Client: The target is a metallopeptidase family protein from a Candidatus Bathyarchaeota archaeon.

Its sequence is: MLNIYLQLPIGLGRCYLAEADNTCLKLTRPYESALHESNDFQDIFEIVKLSVKDYLGLERSGLTLHLRDLPVEVGAFHKIGTDIIVLNRRLIDIAVRVGASIAEIKALIFSVLLHEYLHSLGMYREEDVRLLTYKISRRLFGGDHPATILSRVGPWALLNQKSRNAI

The starting design, a 74-residue minibinder, is: NEIELTEEIKKKVAEKISELVKLIGPDSHLNVDYIAFEVAEELGKNSEEIDRIFRRVKKIVKKYIKENGLKYYD

The predicted pose of the binder on its target:
């Protein structure tokens, strides 16, 4: 199921958004600006949902985002049987304490929510979700953007790097 | 004690998973982090205890799921 949907023509939607010349990376300009201008977790979640719709043609309506303190090893989870995704407030609190920039914190939230949103769409194979998270982030933001890096190495890489370098 | 806590964790994990399987069906994927947090929150007295118990509960959840042929994701 998942591989067949990844082959749909909607995979070219990333170029569709950016004007179809040799600059598919220009599509990432609206998403990068949107992420930069986001004001809260809901704004970022809307960007996540739009990016998946543009890249895969998939969407799930009715999801709500809640914040709670969860164990530090958890980024987010979907509450089984509901339309609630819970984002771990502690993850954000730790990022602030170790000196992550606002842009890095937004990228962290984007990456974690994108990963969990893909699961809510029925993508259960972790390898598939990690690959899609990376491909979507790279398309939207480029290979060097914090969201793209976090999609490849996991959200804790940012926190570990900042903890080692900062104080 | 540790033996009593482990047995209580196993009991709560079995109850929670049984409840969820009835709700979403045996072929649906169970969210391990959600289940482990729900059980740890029920047993822990404070956030530090919940964090400590969470890792143990998560291991027990995964073992139970595998032993019963259920599907899951983290």
């Amino acid at each position: 199921m998942l591989n067949i949907y990844l082959q749909l023509p909607i995979g070219l939607g990333r170029c569709y958004l950016a004007e179809a010349d040799n600059t598919c990376l220009k599509l990432t300009r609206p998403y990068e600006s949107a992420l930069h201008e986001s004001n809260d977790f809901q704004d970022i979640f809307e960007i996540v949902k739009l990016s998946v719709k543009d890249y895969l043609g998939l969407e799930r309506s009715g999801l709500t985002l809640h914040l709670r303190d969860l164990p530090v090893e958890v980024g987010a989870f979907h509450k089984i049987g509901t339309d609630i995704i819970v984002l771990n407030r502690r993850l954000i609190d730790i990022a602030v304490r170790v000196g992550a920039s606002i842009a890095e914190i937004k990228a962290l939230i984007f990456s974690v929510l994108l990963h969990e949103y893909l699961h809510s769409l029925g993508m259960y194979r972790e390898e598939d979700v990690r690959l899609l998270t990376y491909k979507i982030s790279r398309r939207l933001f480029g290979g060097d953007h914090p969201a793209t890096i976090l999609s490849r190495v996991g959200p804790w890489a940012l926190l570990n790097q900042k903890s080692r370098n900062a104080i | 004690n540790e033996i009593e806590l482990t047995e209580e964790i196993k009991k709560k994990v079995a109850e929670k998973i049984s409840e969820l399987v009835k709700l979403i069906g045996p072929d649906s994927h169970l969210n391990v982090d959600y289940i482990a947090f729900e059980v740890a929150e029920e047993l822990g007295k404070n956030s530090e205890e919940i964090d400590r118990i969470f890792r143990r509960v998560k291991k027990i959840v995964k073992k139970y799921i595998k032993e019963n042929g259920l599907k899951y994701y983290d």

What is the site like?

Consultant: The target offers nonpolar side chains at L70, P71, V74, F77 and I80, charged ones at R68, E73, K79 and R90, and the rings of H78, H119 and Y124. All structures and changes in binding discussed here are computed predictions, not measurements.

Client: The first trial makes L30M, Y34D and D51V in the starting binder. L30 grazes target I80, Y34 lies against F77, K79 and I80, and D51 forms a salt bridge with R90. What happens?

Consultant: Predicted affinity falls sharply, and the variant has no reliable pose. Trading an aromatic ring for a charge beside nonpolar residues could be costly, but the replacements cannot be judged separately here. The start remains the running best.

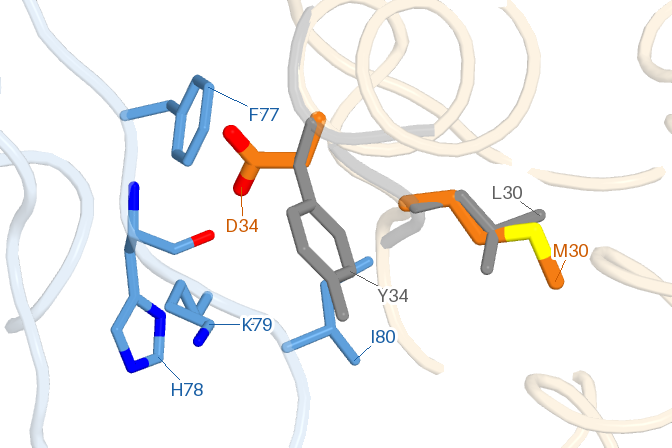
Y34D and L30M are laid onto the earlier pose near target F77, H78, K79 and I80, with old side chains gray, new ones orange and target residues blue. Only one of the repeated predictions is pictured each time, with dashes for its possible hydrogen bonds; the text goes by what most predictions agree on, which may be fewer bonds.

Client: What about L30T alone, at that loop position on the edge of target I80?

Consultant: Predicted affinity decreases, so leucine stays. Threonine also just brushes I80, and the contacts do not explain the difference. The loop may prefer a longer, nonpolar side chain.

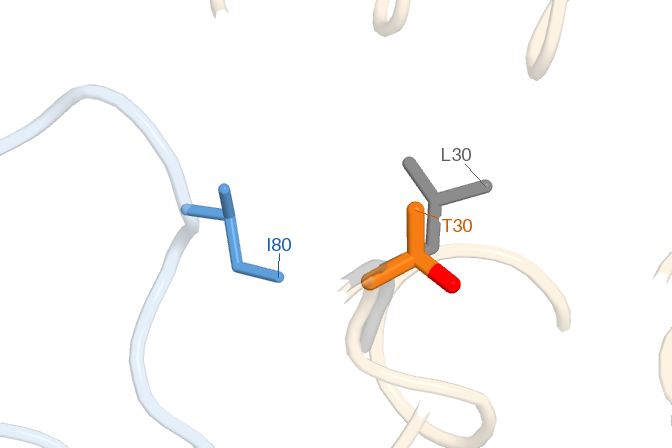
L30T is shown beside target I80.

Client: Next is I24L, in the binder's first helix, where isoleucine rests on target I80.

Consultant: Predicted affinity rises, making this the running best. Leucine keeps the I80 contact and also reaches target G81. It has the same size as isoleucine but branches farther from the backbone, which probably fits this target loop better.

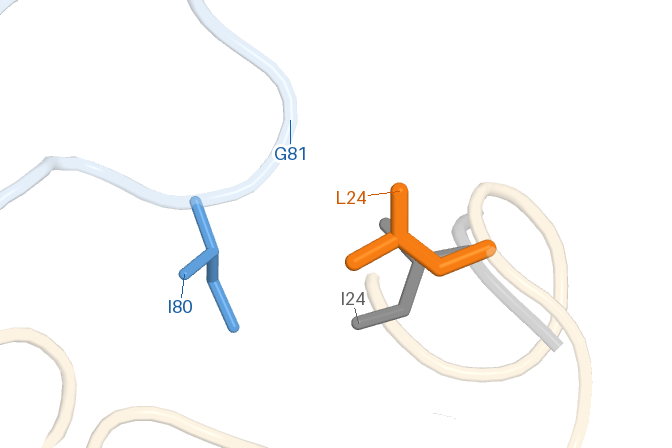
I24L is shown with target I80 and G81.

Client: How does Y73N fare? That tyrosine, in a loop near the binder's end, meets target H119 and Y124.

Consultant: The predicted effect is strongly negative, and Y73 is retained. No dependable pose emerges. Asparagine is presumably too small and polar to stand in for a broad ring lying against other rings.

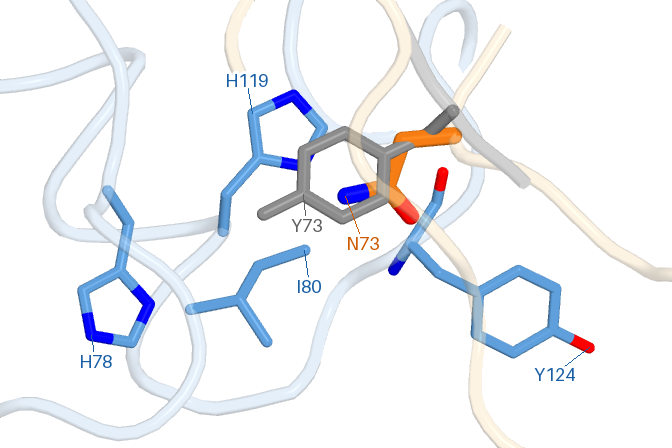
Y73N is shown near target H78, I80, H119 and Y124.

Client: And F37L? In the second helix, F37 contacts target R68, L70, P71 and F77.

Consultant: Predicted affinity falls steeply, so phenylalanine stays. The variant cannot be placed with confidence. Leucine is hydrophobic too, which suggests that this patch needs the reach and flat face of the ring as well as its nonpolar character.

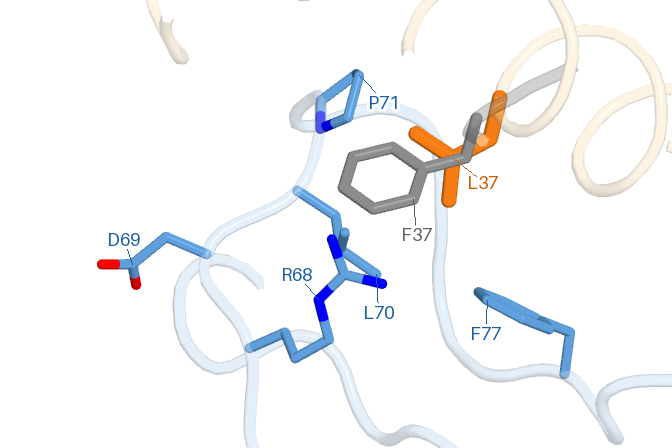
F37L is shown among target R68, D69, L70, P71 and F77.

Client: Now L30H, D51A and Y73E come together. In the running best, L30 sits against target I80, D51 pairs with R90, and Y73 touches H119 and Y124.

Consultant: There is a large decrease in predicted affinity, and none is kept. The binding mode is uncertain. Losing the Y73 ring might be enough, given Y73N, although the other replacements may contribute.

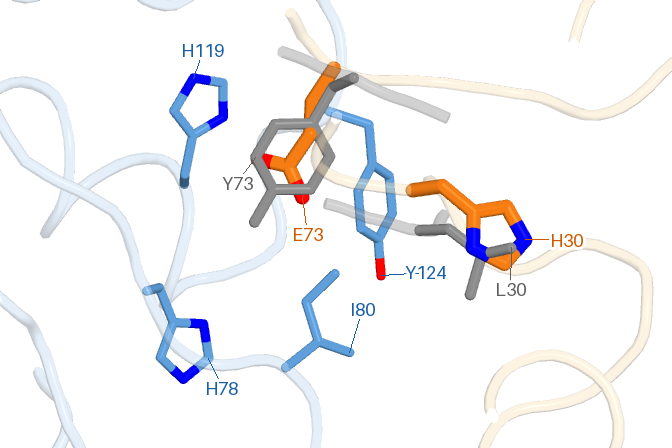
Y73E and L30H are shown with target H78, I80, H119 and Y124.

Client: What does L30M do by itself, replacing the leucine against target I80?

Consultant: Predicted affinity increases, and M30 joins L24 in the running best. Methionine only skims I80 in this model, so the contacts offer no clear explanation. Its flexible, nonpolar chain may settle into the loop more easily than leucine or threonine. It was also part of the first trial, showing how a losing combination can hide a useful replacement.

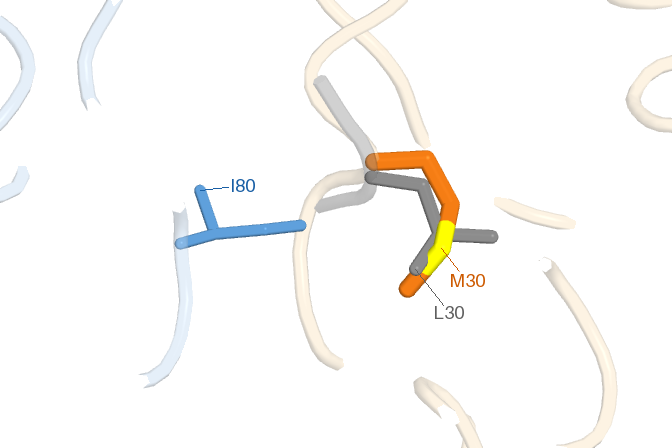
L30M is shown next to target I80.

Client: In the third helix, R55 makes a salt bridge with target E73. What comes of R55L?

Consultant: Predicted affinity is about unchanged, and the running best keeps arginine. Leucine lies against E73 without pairing charges. The bridge may be worth little overall, as is common when water competes for both partners, or the new contact may offset its loss.

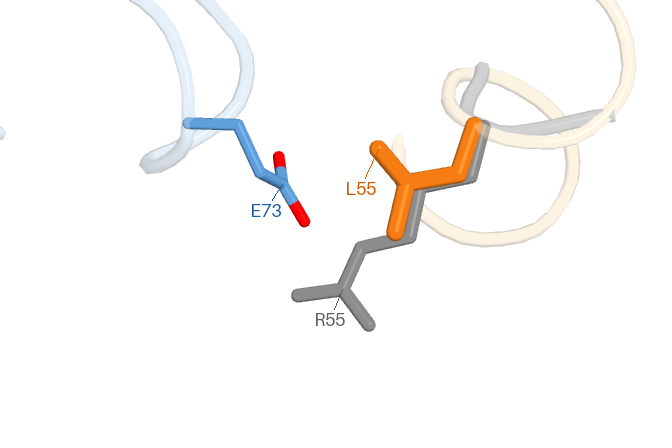
R55L is shown with target E73.

Client: On the same helix, D51L replaces the aspartate paired with target R90.

Consultant: Here predicted affinity falls a long way, and the replacement is dropped. There is no trustworthy pose to inspect. One possibility is that leucine gives up the salt bridge while offering the arginine nothing suitable in exchange.

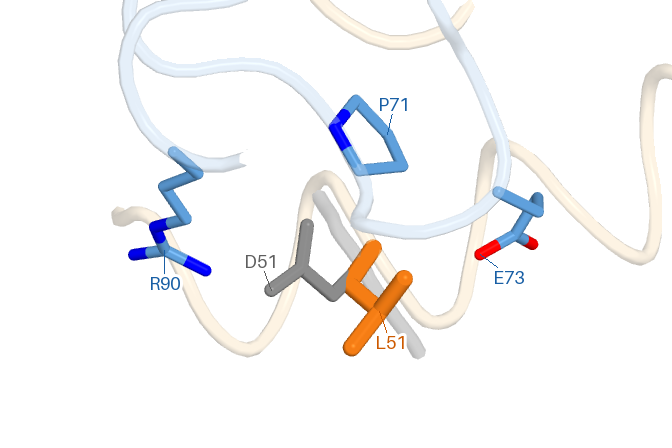
D51L is shown near target P71, E73 and R90.

Client: Then what about D51Y, starting from that same salt bridge to R90?

Consultant: Predicted affinity holds roughly level, so D51 stays. Tyrosine spreads over target L70, P71 and R90, while binder M30 gains firmer contact with I80. The salt bridge is therefore replaceable. An aromatic ring can lie against arginine and proline, which may provide compensation that leucine cannot.

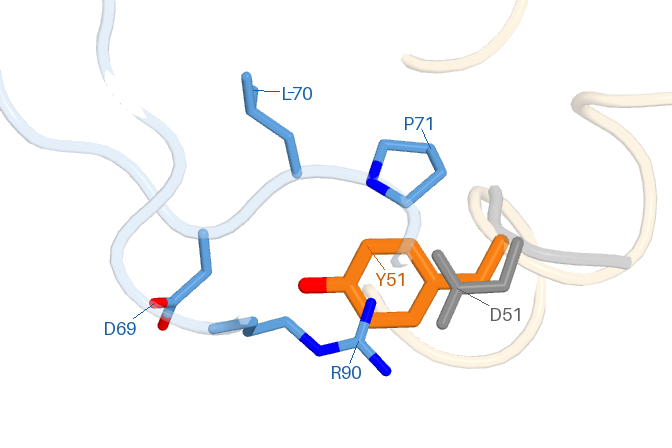
D51Y is shown with target D69, L70, P71 and R90.

Client: The next trial combines D33N, L43V and E49M. D33, in the second helix, touches target V74 and F77. Neither L43 in that helix nor E49 in the third has a lasting target contact.

Consultant: The predicted effect is positive, and all three enter the running best. N33 touches the same residues, while V43 and M49 still make no consistent contact. Removing a charge beside nonpolar V74 and F77 is a plausible benefit. However, nothing isolates D33N, and the others could act through the binder's own fold.

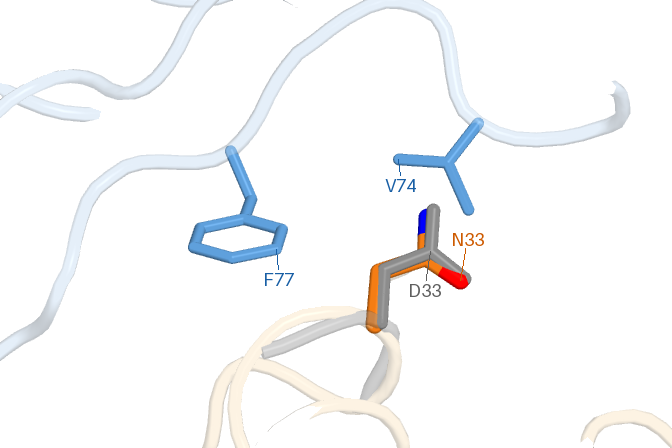
D33N is shown beside target V74 and F77.

Client: What happens with E41L? This second-helix glutamate forms a salt bridge with target R68.

Consultant: Predicted affinity decreases greatly, so E41 is kept. Leucine hardly reaches R68. It seems to surrender the charge pairing without gaining a useful contact surface.

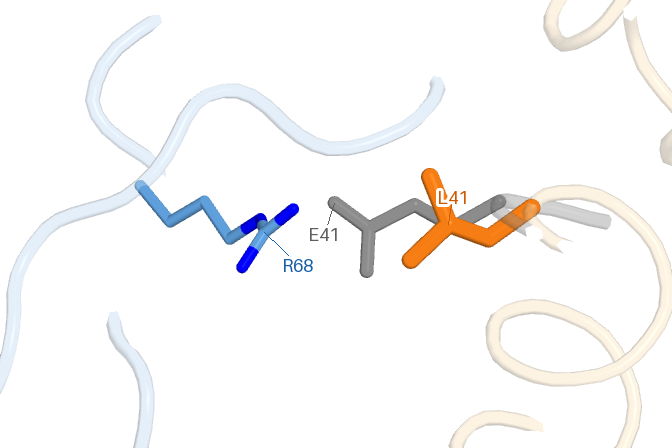
E41L is shown with target R68.

Client: Back in the first helix, L24W replaces the leucine lying against target I80 and G81.

Consultant: The predicted effect is heavily negative, and leucine remains. Tryptophan touches I80 but not G81. Binder E38 gains a salt bridge with target K79, but binder N31 loses its hydrogen bond to the target's H78 backbone, N33 loses F77, and Y73 loses Y124. The bulky ring probably disturbs how the binder sits across the site.

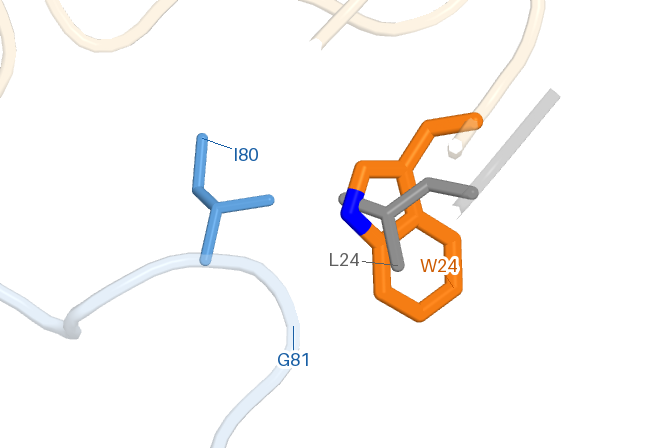
L24W is shown with target I80 and G81.

Client: How about L20W, N31H and F54R together? First-helix L20 touches target I80, loop residue N31 touches I80 and hydrogen-bonds to the H78 backbone, and third-helix F54 covers P71, E73 and V74.

Consultant: Predicted affinity falls far below that of the running best, which stands. No convincing pose is found. Crowding around I80 or putting a charge in place of the F54 ring could be responsible, but their shares are unknown.

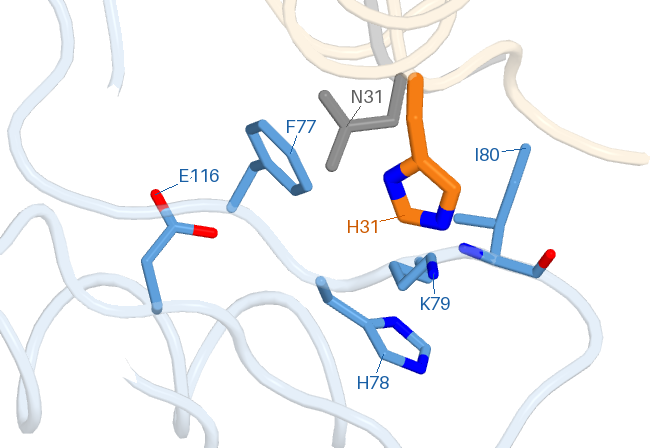
N31H is laid onto the earlier pose near target F77, H78, K79, I80 and E116.

Client: And Y34I? That second-helix tyrosine lies across target F77, K79 and I80.

Consultant: A large fall in predicted affinity leaves Y34 in place. Isoleucine keeps only F77, and the pose shifts. Binder L24 trades target G81 for Y124, and Y73 picks up E126, while H29 loses Y124 and N31 loses its bond to H78. The tyrosine's span likely helps set the binder's orientation.

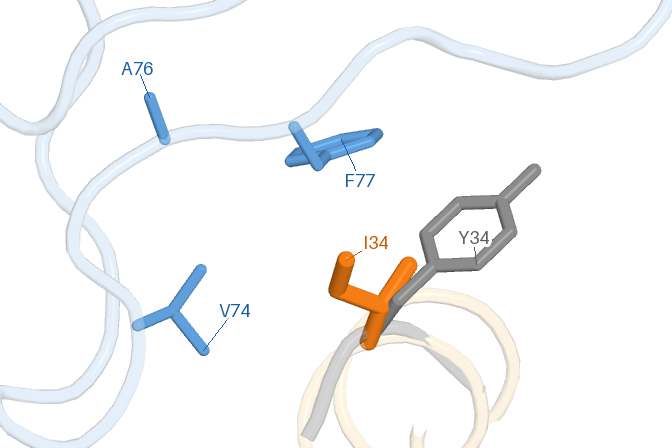
Y34I is shown near target V74, A76 and F77, with the old binder laid onto the new pose.

Client: R55L comes up again, now in the updated running best, where R55 still pairs with target E73.

Consultant: Predicted affinity again stays about the same, and arginine is retained. Leucine rests against E73 as before, supporting the inference that this charge pair is optional.

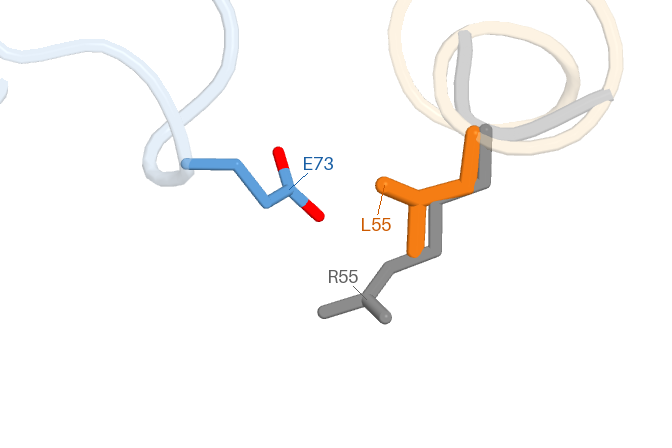
R55L is shown beside target E73.

Client: What about N31S? The loop asparagine touches target I80 and hydrogen-bonds to the backbone of H78.

Consultant: The predicted effect is essentially neutral, so N31 stays. Serine keeps the I80 contact without the hydrogen bond. That bond apparently adds little overall, at least when a small polar residue takes the position.

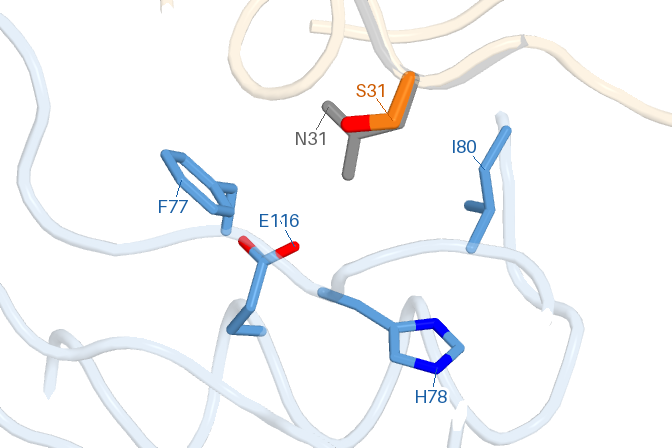
N31S is shown with target F77, H78, I80 and E116.

Client: Which design comes out best overall?

Consultant: The one carrying I24L, L30M, D33N, L43V and E49M. Its predicted affinity is far above the start's, and its interface is modelled with confidence.

Its sequence is: NEIELTEEIKKKVAEKISELVKLLGPDSHMNVNYIAFEVAEEVGKNSEMIDRIFRRVKKIVKKYIKENGLKYYD

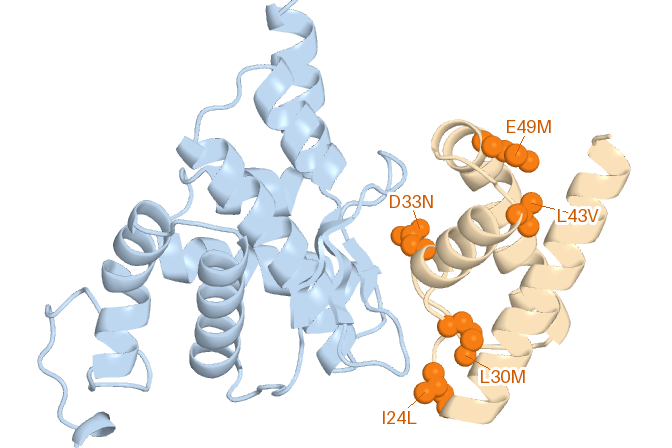
The whole final complex is shown with the target pale blue, the binder pale orange and side chains that differ from the start as orange spheres.

Client: So what does this target want from a binder?

Consultant: The predictions favor aromatic side chains at the main contacts: binder Y34 across target F77, K79 and I80, F37 against R68, L70, P71 and F77, and Y73 against H119 and Y124. Binder F54 covers P71, E73 and V74, though its contribution is never tested alone.

Around target I80, where binder L20 also sits, they favor nonpolar side chains of moderate size, with leucine at 24 and methionine at 30. Either asparagine or serine serves at 31. Neutral N33 beside target V74 and F77 is favored as part of a set with V43 and M49.

The salt bridges appear unequal. The predictions favor keeping binder E41 opposite target R68, accept aspartate or tyrosine at 51 opposite R90, and show no clear preference between arginine and leucine at 55. They argue against shrinking the rings at 34, 37 or 73, and against tryptophan at 24, threonine at 30, or leucine at 41 or 51.